# Reading the interface of a CutA minibinder

The starting design is a 91-residue minibinder that rests an N-terminal loop and its fourth helix against the divalent-cation tolerance protein CutA from Pseudomonadota. All structures and binding effects here are computed predictions, not measurements.

Target sequence: MGYFHLKSKPIVVLTTCANTGEADEIAITLVEKKLAACVNRVDGLMSTYKWNSKIQQEHEILLIIKTTNKNFEELKKTIQDRTSYALPEIIALPIYKGSAKYIKWLYESLEDGY

Starting binder: DPNAGTVSPHRPVTTAAIIAILGKYDDGAVELAALLAKLLAAHKKGIKDEAQIERLDRLIKKAKRGVKDSNDFEAHLVVQYLENKLRALRQ

Co-folded model of the target and the binder:
């Protein structure tokens, strides 16, 4: 049973949304389910990418999600269930360092053992 | 819009995209897209029609069978999107 006492690690998850309504619904759901301690919504994103051999530009909303690696799979499923996208961007970055009081608050918000 | 029938990673799935992509594999694509739109709108209002949700499940399974052996990346993405929406509607 020592496996269940391993410290989870803080991560930032980046995802994009089609509009503010979708972004807010996802953000609220993640915090309510304790899958995220905080979600920042950032408006005014312009995405440039190639699709079907043509350069595309799309207005999107960015979500910056503070959570732990323990929550990633359920967080991903929650986004997939609520996104209007067929292939939503959902990527995780480790939090290399954070102020101790902030990281403590992050874990407490998720009721995550560290 | 030259991308109206596509499901790129940065665009919402539309009724038109579902019909254009799945219609190549499944003759129920129009019915499926229309039922999905209706159920998603009802879900936003807190209305849950369990019989129609189960009908949607059957339509998605039929579309999935039509797409199963193809190498059409977009068709497989649409099927996955539909399965995700069904799961959300059942919550």
């Amino acid at each position: 049973m020592g496996y269940f006492h391993l410290k989870s690690k803080p991560i930032v998850v980046l995802t994009t949304c089609a509009n503010t309504g979708e972004a807010d619904e996802i953000a609220i759901t993640l915090v309510e389910k304790k899958l995220a301690a905080c979600v920042n919504r950032v408006d005014g994103l312009m995405s440039t990418y190639k699709w079907n051999s043509k350069i595309q530009q799309e207005h999107e909303i960015l979500l910056i999600i503070k959570t732990t690696n323990k929550n990633f799979e359920e967080l991903k499923k929650t986004i997939q269930d609520r996104t209007s996208y067929a292939l939503p961007e959902i990527i995780a970055l480790p939090i290399y360092k954070g102020s101790a009081k902030y990281i403590k608050w992050l874990y407490e918000s998720l009721e995550d053992g560290y | 819009d030259p991308n109206a029938g596509t499901v790129s990673p940065h665009r919402p799935v539309t009724t038109a995209a579902i019909i254009a992509i799945l219609g190549k594999y499944d003759d129920g694509a129009v019915e499926l897209a229309a039922l999905l739109a209706k159920l998603l709108a009802a879900h936003k209002k807190g209305i849950k029609d369990e019989a129609q949700i189960e009908r949607l499940d059957r339509l998605i399974k039929k579309a999935k069978r039509g797409v199963k052996d193809s190498n059409d990346f977009e068709a497989h993405l649409v099927v996955q999107y539909l399965e995700n929406k069904l799961r959300a509607l059942r919550q």

The binder's loop crosses target strands bearing Tyr49, Trp51, Glu58 and Glu60, and its Val13 forms a backbone hydrogen bond with target Ser84. Helix 4 runs from target Trp51 and Leu87 to the target helix carrying Gln80 and Asp81. Each candidate makes substitutions in the binder and is compared with the working design, the best so far.

## Candidate 1

True or false: Thr6→Ile + Pro9→Lys strengthens binding.

Prediction: False; binding gets far weaker.

In the binder's loop, Thr6 grazes target Trp51 and Asn52, while Ile6 makes no lasting contact. Pro9 lies against target Trp51 and Leu87; lysine keeps Trp51 but trades Leu87 for Tyr49. Losing a rigid, nonpolar ring may matter, though neither substitution is tested alone. The starting design stays.

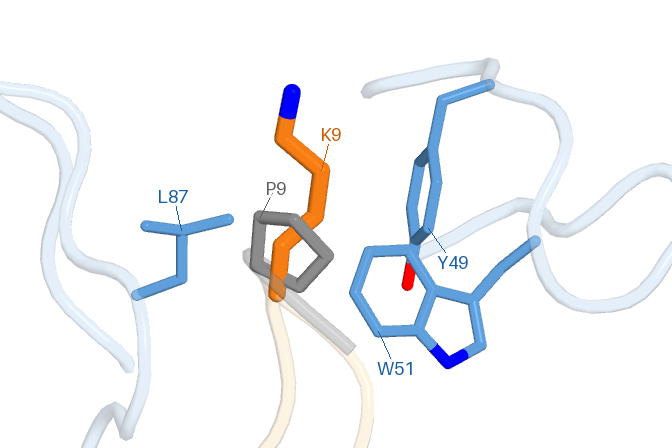
Pro9→Lys beside target Tyr49, Trp51 and Leu87, with the old side chain gray, the new one orange and target residues blue. Here and below, any dashes link polar atoms that lie close in one sampled model; the description keeps to bonds found in a majority of the models.

## Candidate 2

Does Glu50→Asp + Arg55→Lys strengthen, weaken or preserve binding?

Prediction: Preserves it, by this estimate.

Both positions lie in binder helix 3 and have no sustained target contact before or after. Each also keeps its charge, so the target probably sees little difference. Neither substitution is kept.

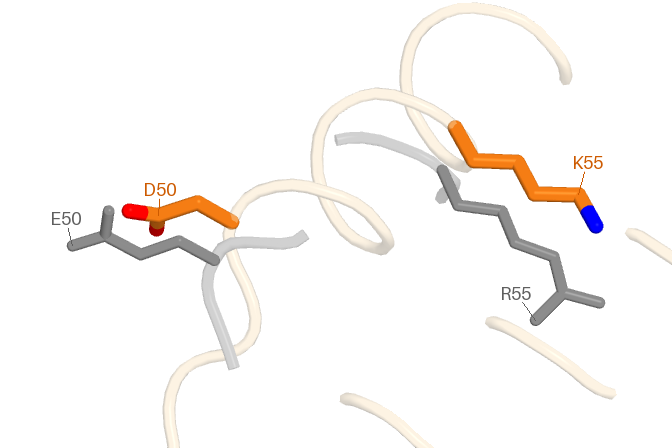
Glu50→Asp + Arg55→Lys, with no target residue near enough to draw.

## Candidate 3

Say we put Arg11→Gly into the binder. Gain, loss, or no real change?

Prediction: No real change.

Arg11, in the loop, forms a salt bridge with target Glu58. Glycine gives that up and only brushes target Ser84 and Tyr85, while binder His10 also loses touch with Glu58. The bridge apparently adds little, perhaps because water competes well for these charges. Arg11 remains.

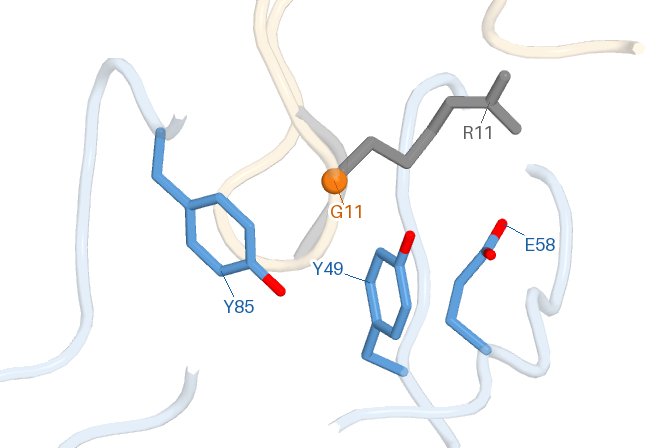
Arg11→Gly with target Tyr49, Glu58 and Tyr85.

## Candidate 4

True or false: Phe73→Tyr strengthens binding.

Prediction: False; binding is essentially unchanged.

From helix 4, Phe73 leans on target Trp51 and Leu87. Tyrosine adds a polar hydroxyl and retains only a faint touch on Leu87. Since that costs little, this packing seems peripheral. Phe73 stays.

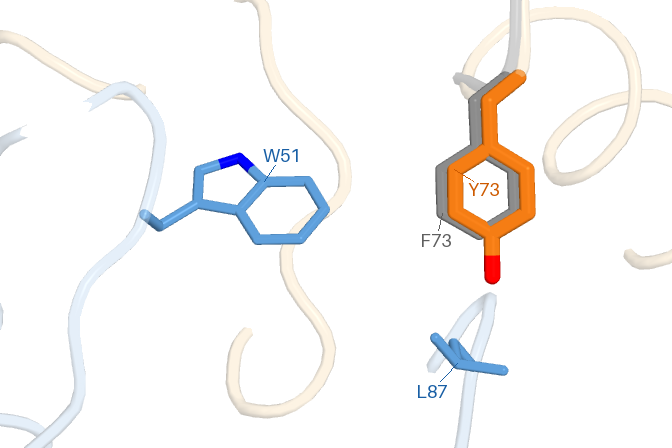
Phe73→Tyr with target Trp51 and Leu87.

## Candidate 5

What is your best estimate for His10→Lys: stronger, weaker or similar binding?

Prediction: Stronger, by this estimate.

His10 sits in the loop against target Ser47, Tyr49, Glu58 and Glu60, hydrogen-bonding to Glu60. Lysine keeps those neighbors and forms salt bridges with target Glu60 and Glu89, while binder Pro12 gains contact with target Ser84. A long, positively charged side chain likely suits this acidic site better than a mostly neutral ring. Lys10 joins the working design.

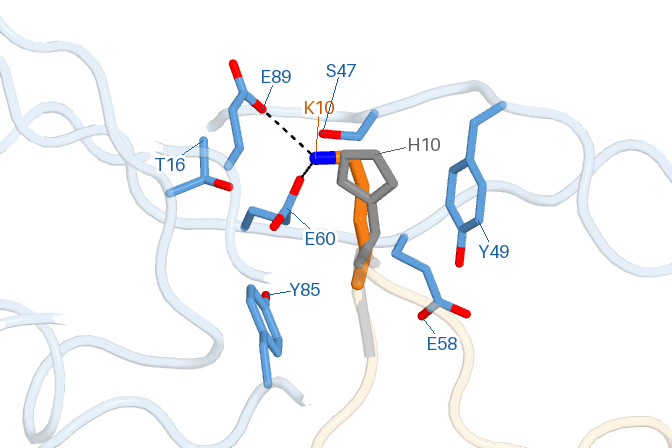
His10→Lys amid target Thr16, Ser47, Tyr49, Glu58, Glu60, Tyr85 and Glu89.

## Candidate 6

Say we introduce Asn84→Phe. Gain, loss, or no real change?

Prediction: Gain.

On helix 4, Asn84 touches target Gln80. Phenylalanine also reaches target Pro88, and an aromatic ring against proline plausibly buries more nonpolar surface. Elsewhere, binder Val7, Arg11 and Glu74 gain hydrogen bonds to target Trp51, Gln56 and Asn52, respectively, though Val7 and Glu74 lose some packing. Phe84 is carried forward.

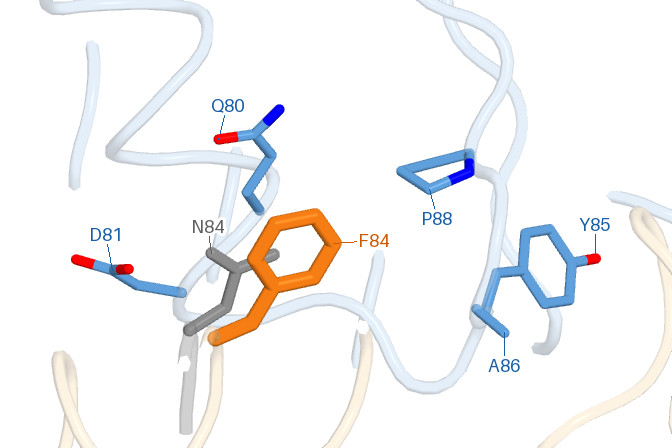
Asn84→Phe with target Gln80, Asp81, Tyr85, Ala86 and Pro88.

## Candidate 7

True or false: Ala88→Leu strengthens binding.

Prediction: False; binding stays about the same.

Ala88, late in helix 4, rests against target Asp81, and leucine extends to target Arg82 as well. These charged neighbors probably offer a larger hydrophobic side chain little reward. Ala88 stays.

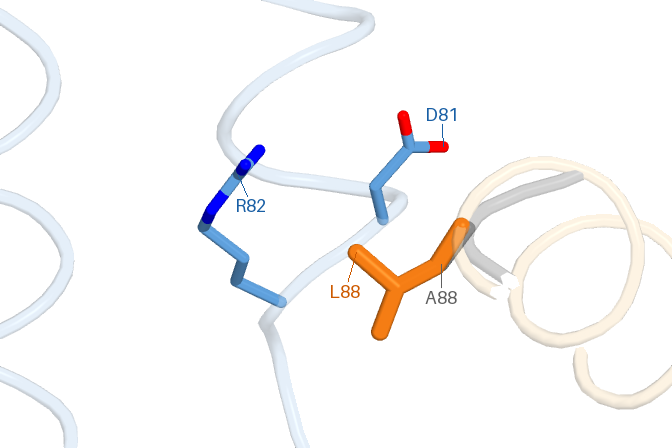
Ala88→Leu with target Asp81 and Arg82.

## Candidate 8

Would you expect Lys10→Trp + Lys85→Arg to strengthen, weaken or preserve binding?

Prediction: Weakens it greatly.

Trp10 lies against target Tyr49 and Tyr85 and hydrogen-bonds to the backbone of target Leu87, but the salt bridges to Glu60 and Glu89 vanish. Binder Ser8 also loses its packing. On helix 4, Arg85 keeps lysine's hydrogen bonds to the target backbone at Asp81 and Thr83, adding Gln80. The bulky, uncharged Trp10 is the likelier cause, though the pair cannot be separated. Both lysines remain.

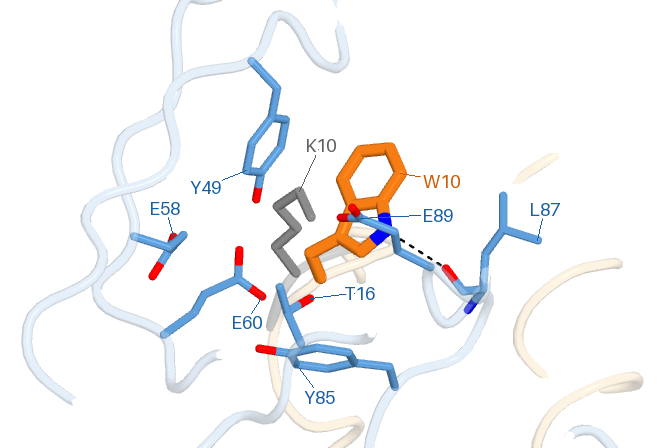
Lys10→Trp with target Thr16, Tyr49, Glu58, Glu60, Tyr85, Leu87 and Glu89.

## Candidate 9

Say we make Val7→Ile + Arg87→His. Gain, loss, or no real change?

Prediction: Gain.

In the loop, Ile7 keeps valine's backbone hydrogen bond to target Trp51. On helix 4, Arg87 touches target Lys77 and Gln80 and forms a salt bridge with Asp81; histidine has just a hydrogen bond to Asp81. Binder Glu74 gains a hydrogen bond to target Trp51, while binder Arg11 and Gln91 lose theirs. Removing positive charge near Lys77 may help, but the contacts do not clearly explain the result or credit either substitution. Both enter the working design.

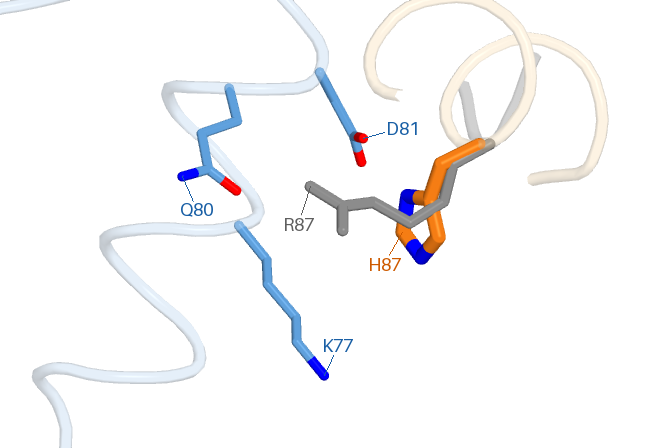
Arg87→His with target Lys77, Gln80 and Asp81.

## Candidate 10

True or false: Phe84→Asn strengthens binding.

Prediction: False; binding gets weaker.

Restoring asparagine keeps contact with target Gln80 but gives up Pro88. The binder's own Gln80 also loses a hydrogen bond to the backbone of target Ala86, although binder Tyr81 picks up target Tyr85. This reversal supports the value of a ring reaching Pro88. Phe84 stays.

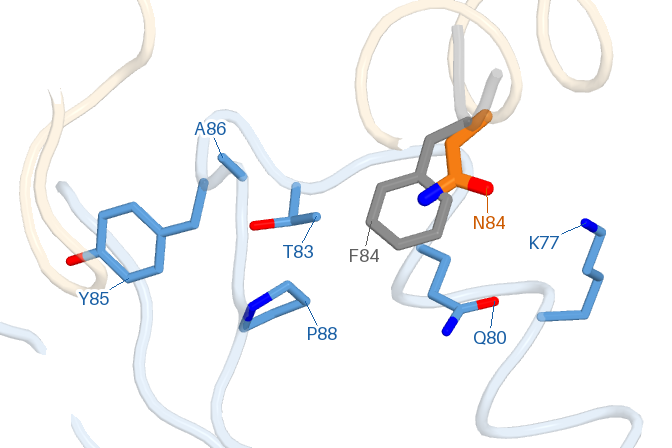
Phe84→Asn with target Lys77, Gln80, Thr83, Tyr85, Ala86 and Pro88.

## Candidate 11

By your estimate, does Lys10→His strengthen, weaken or preserve binding?

Prediction: Weakens it sharply.

Histidine still hydrogen-bonds to target Glu60, but lacks lysine's salt bridges, its contact with target Ser47 and its backbone hydrogen bond to target Tyr85. Binder Pro12 also slips off target Ser84. A hydrogen bond seems a poor replacement for charge pairing here, and Lys10 is retained.

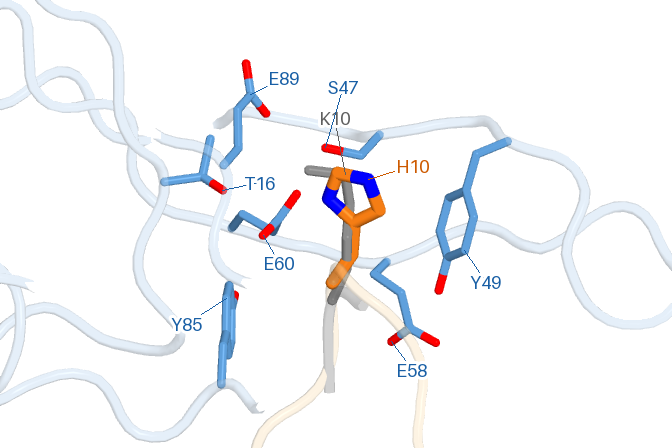
Lys10→His amid target Thr16, Ser47, Tyr49, Glu58, Glu60, Tyr85 and Glu89.

## Candidate 12

Say we try Phe84→Trp. Gain, loss, or no real change?

Prediction: No real change.

Tryptophan covers target Gln80 and Pro88, as phenylalanine does, and adds Thr83. Other contacts shift both ways: binder Glu74 settles against target Trp51 while binder Leu77 leaves it. The site appears to accept either aromatic side chain without rewarding extra size. Phe84 remains.

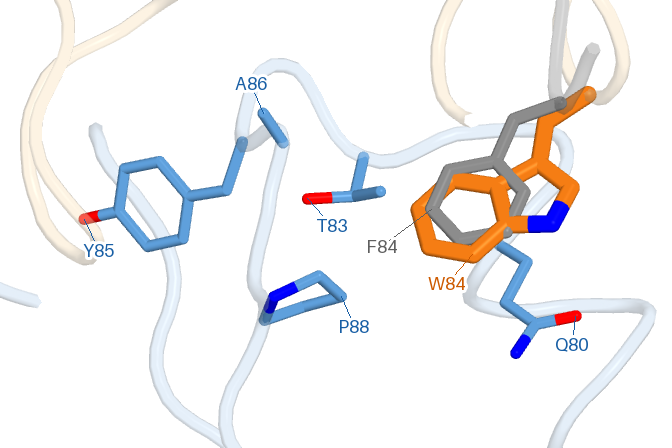
Phe84→Trp with target Gln80, Thr83, Tyr85, Ala86 and Pro88.

## Candidate 13

True or false: Arg11→Gln + Leu77→Ala strengthens binding.

Prediction: False; binding gets much weaker.

Gln11 turns the salt bridge with target Glu58 into a hydrogen bond. On helix 4, Leu77 spans target Trp51 and Leu87, whereas alanine reaches only Leu87. The loop shifts too, and binder Ile7 loses its backbone hydrogen bond to Trp51. Because glycine is tolerated at position 11 in an earlier design, lost hydrophobic bulk at 77 is the more likely, though unproven, cause. Neither substitution is kept.

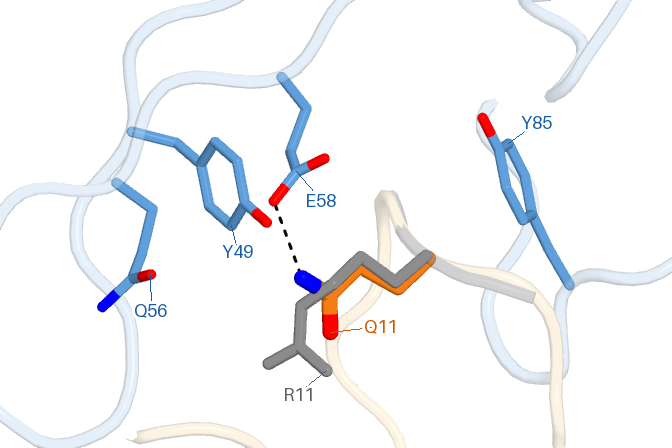
Arg11→Gln with target Tyr49, Gln56, Glu58 and Tyr85.

## Candidate 14

What is your estimate for Ser8→Ala: does it strengthen, weaken or preserve binding?

Prediction: Preserves it.

Ser8, in the loop, nestles against target Tyr49 and Trp51 and hydrogen-bonds to Tyr49. Alanine keeps only Trp51, but binder Pro9 and Lys10 make new contacts with Tyr49, and Lys10 hydrogen-bonds to target Thr16. The hydroxyl looks dispensable, perhaps because its neighbors compensate. Ser8 stays.

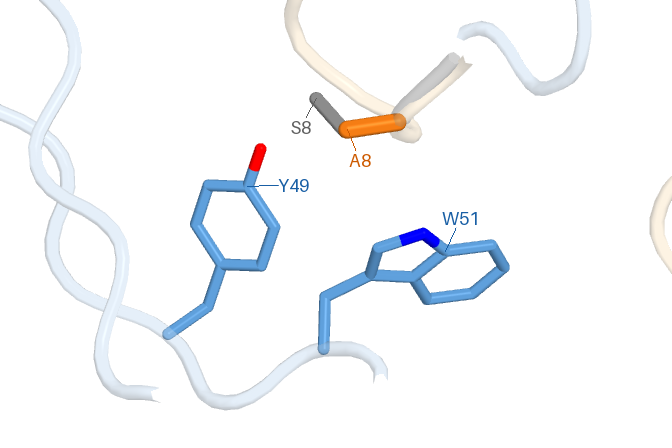
Ser8→Ala with target Tyr49 and Trp51.

## Candidate 15

Say we engineer Lys10→Glu into the binder. Gain, loss, or no real change?

Prediction: A large loss.

Glutamate still touches target Tyr49 and Glu60, but places a negative charge beside target Glu60 and Glu89, lysine's salt-bridge partners. Attraction most likely becomes repulsion. The working design keeps Lys10.

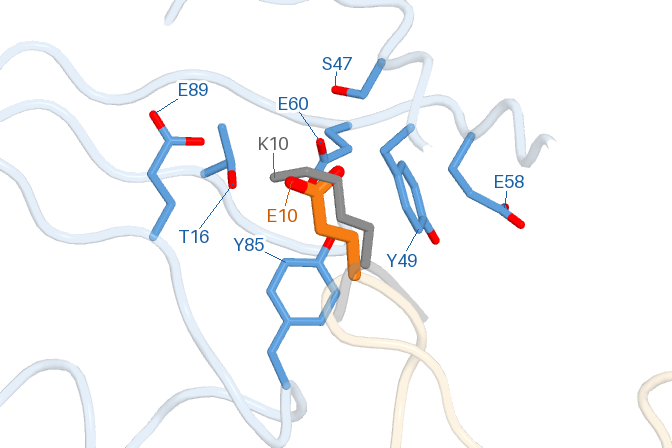
Lys10→Glu amid target Thr16, Ser47, Tyr49, Glu58, Glu60, Tyr85 and Glu89.

## Candidate 16

True or false: Leu77→Phe strengthens binding.

Prediction: False; binding gets far weaker.

Phenylalanine keeps leucine's contact with target Trp51 but swaps target Leu87 for Ala86. Binder Pro9, Pro12 and Val13 all lose packing, while binder His43 and Lys44 newly meet target Asp81 and Glu25. Such widespread change suggests that the larger ring fits poorly and pushes the binder into another pose. Leu77 remains.

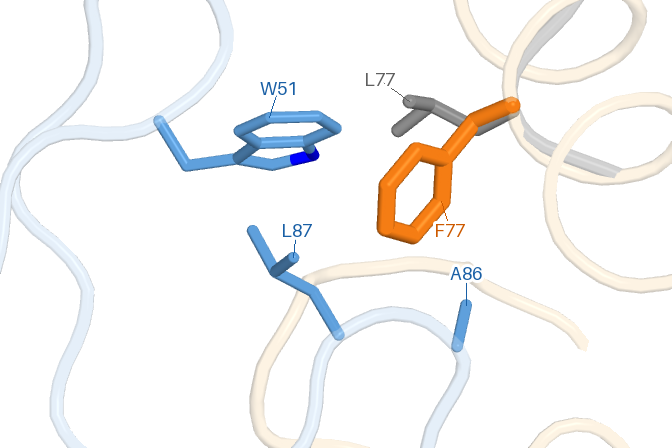
Leu77→Phe with target Trp51, Ala86 and Leu87, the old binder laid onto the new pose.

## Candidate 17

Do you expect Ser8→Ile + Phe84→Leu to strengthen, weaken or preserve binding?

Prediction: Weakens it substantially.

Ile8 loses serine's hydrogen bond to target Tyr49 and only skims the nearby strands. Leu84 touches target Gln80 but misses Pro88. Binder Pro9 also leaves target Leu87, and binder Glu74 loses its hydrogen bonds to target Trp51 and Asn52. A branched side chain may crowd position 8, and leucine may be too short at 84; either could contribute. Neither is adopted.

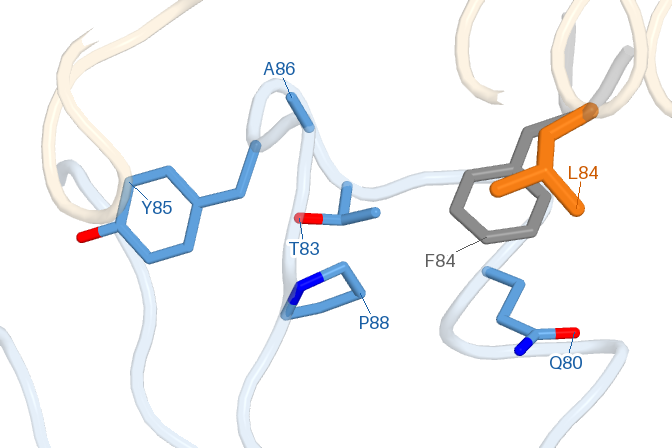
Phe84→Leu with target Gln80, Thr83, Tyr85, Ala86 and Pro88.

## Candidate 18

Say we substitute Pro12→Ser. Gain, loss, or no real change?

Prediction: No real change.

Pro12, in the loop, sits against target Ala18 and Ser84. Serine replaces that packing with a hydrogen bond to Ser84, apparently an even trade. Pro12 stays.

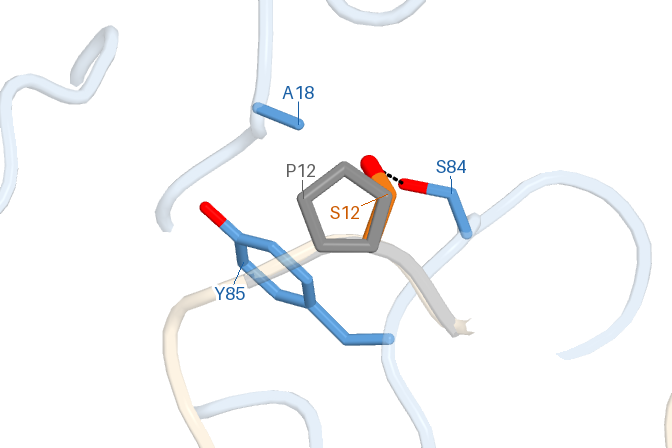
Pro12→Ser with target Ala18, Ser84 and Tyr85.

## The final design

The best design overall is candidate 9, which carries Val7→Ile + His10→Lys + Asn84→Phe + Arg87→His. It is predicted to bind far better than the starting design, and its interface is modelled with confidence.

Final binder: DPNAGTISPKRPVTTAAIIAILGKYDDGAVELAALLAKLLAAHKKGIKDEAQIERLDRLIKKAKRGVKDSNDFEAHLVVQYLEFKLHALRQ

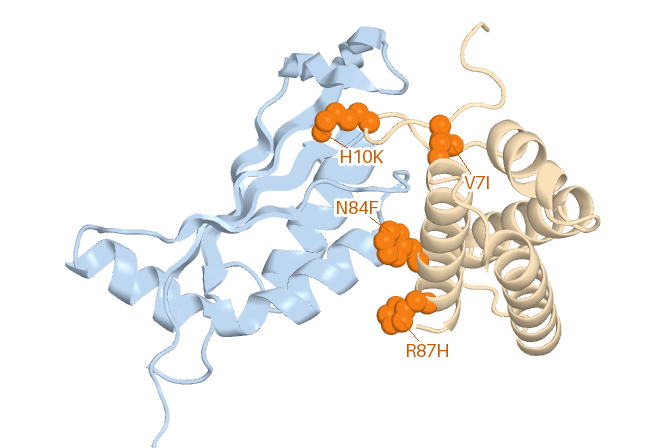
The whole final complex, with the target pale blue, the binder pale orange and side chains that differ from the start as orange spheres.

## What this target wants

The predictions favor lysine at binder position 10, pairing with target Glu60 and Glu89, and an aromatic side chain, phenylalanine or tryptophan, at 84, reaching target Pro88. They also favor a medium-sized hydrophobic leucine at 77, spanning target Trp51 and Leu87.

Evidence from paired substitutions is less certain, but supports proline at binder position 9, a small residue at 8, and Ile7 together with His87. Binder positions 11, 12, 73 and 88 tolerate the substitutions tried, as do 50 and 55 away from the interface.

For predicted binding, avoid histidine or a negative charge at binder position 10, asparagine at 84 and phenylalanine at 77. More tentatively, avoid tryptophan at 10, alanine at 77, lysine at 9, isoleucine at 8 and leucine at 84.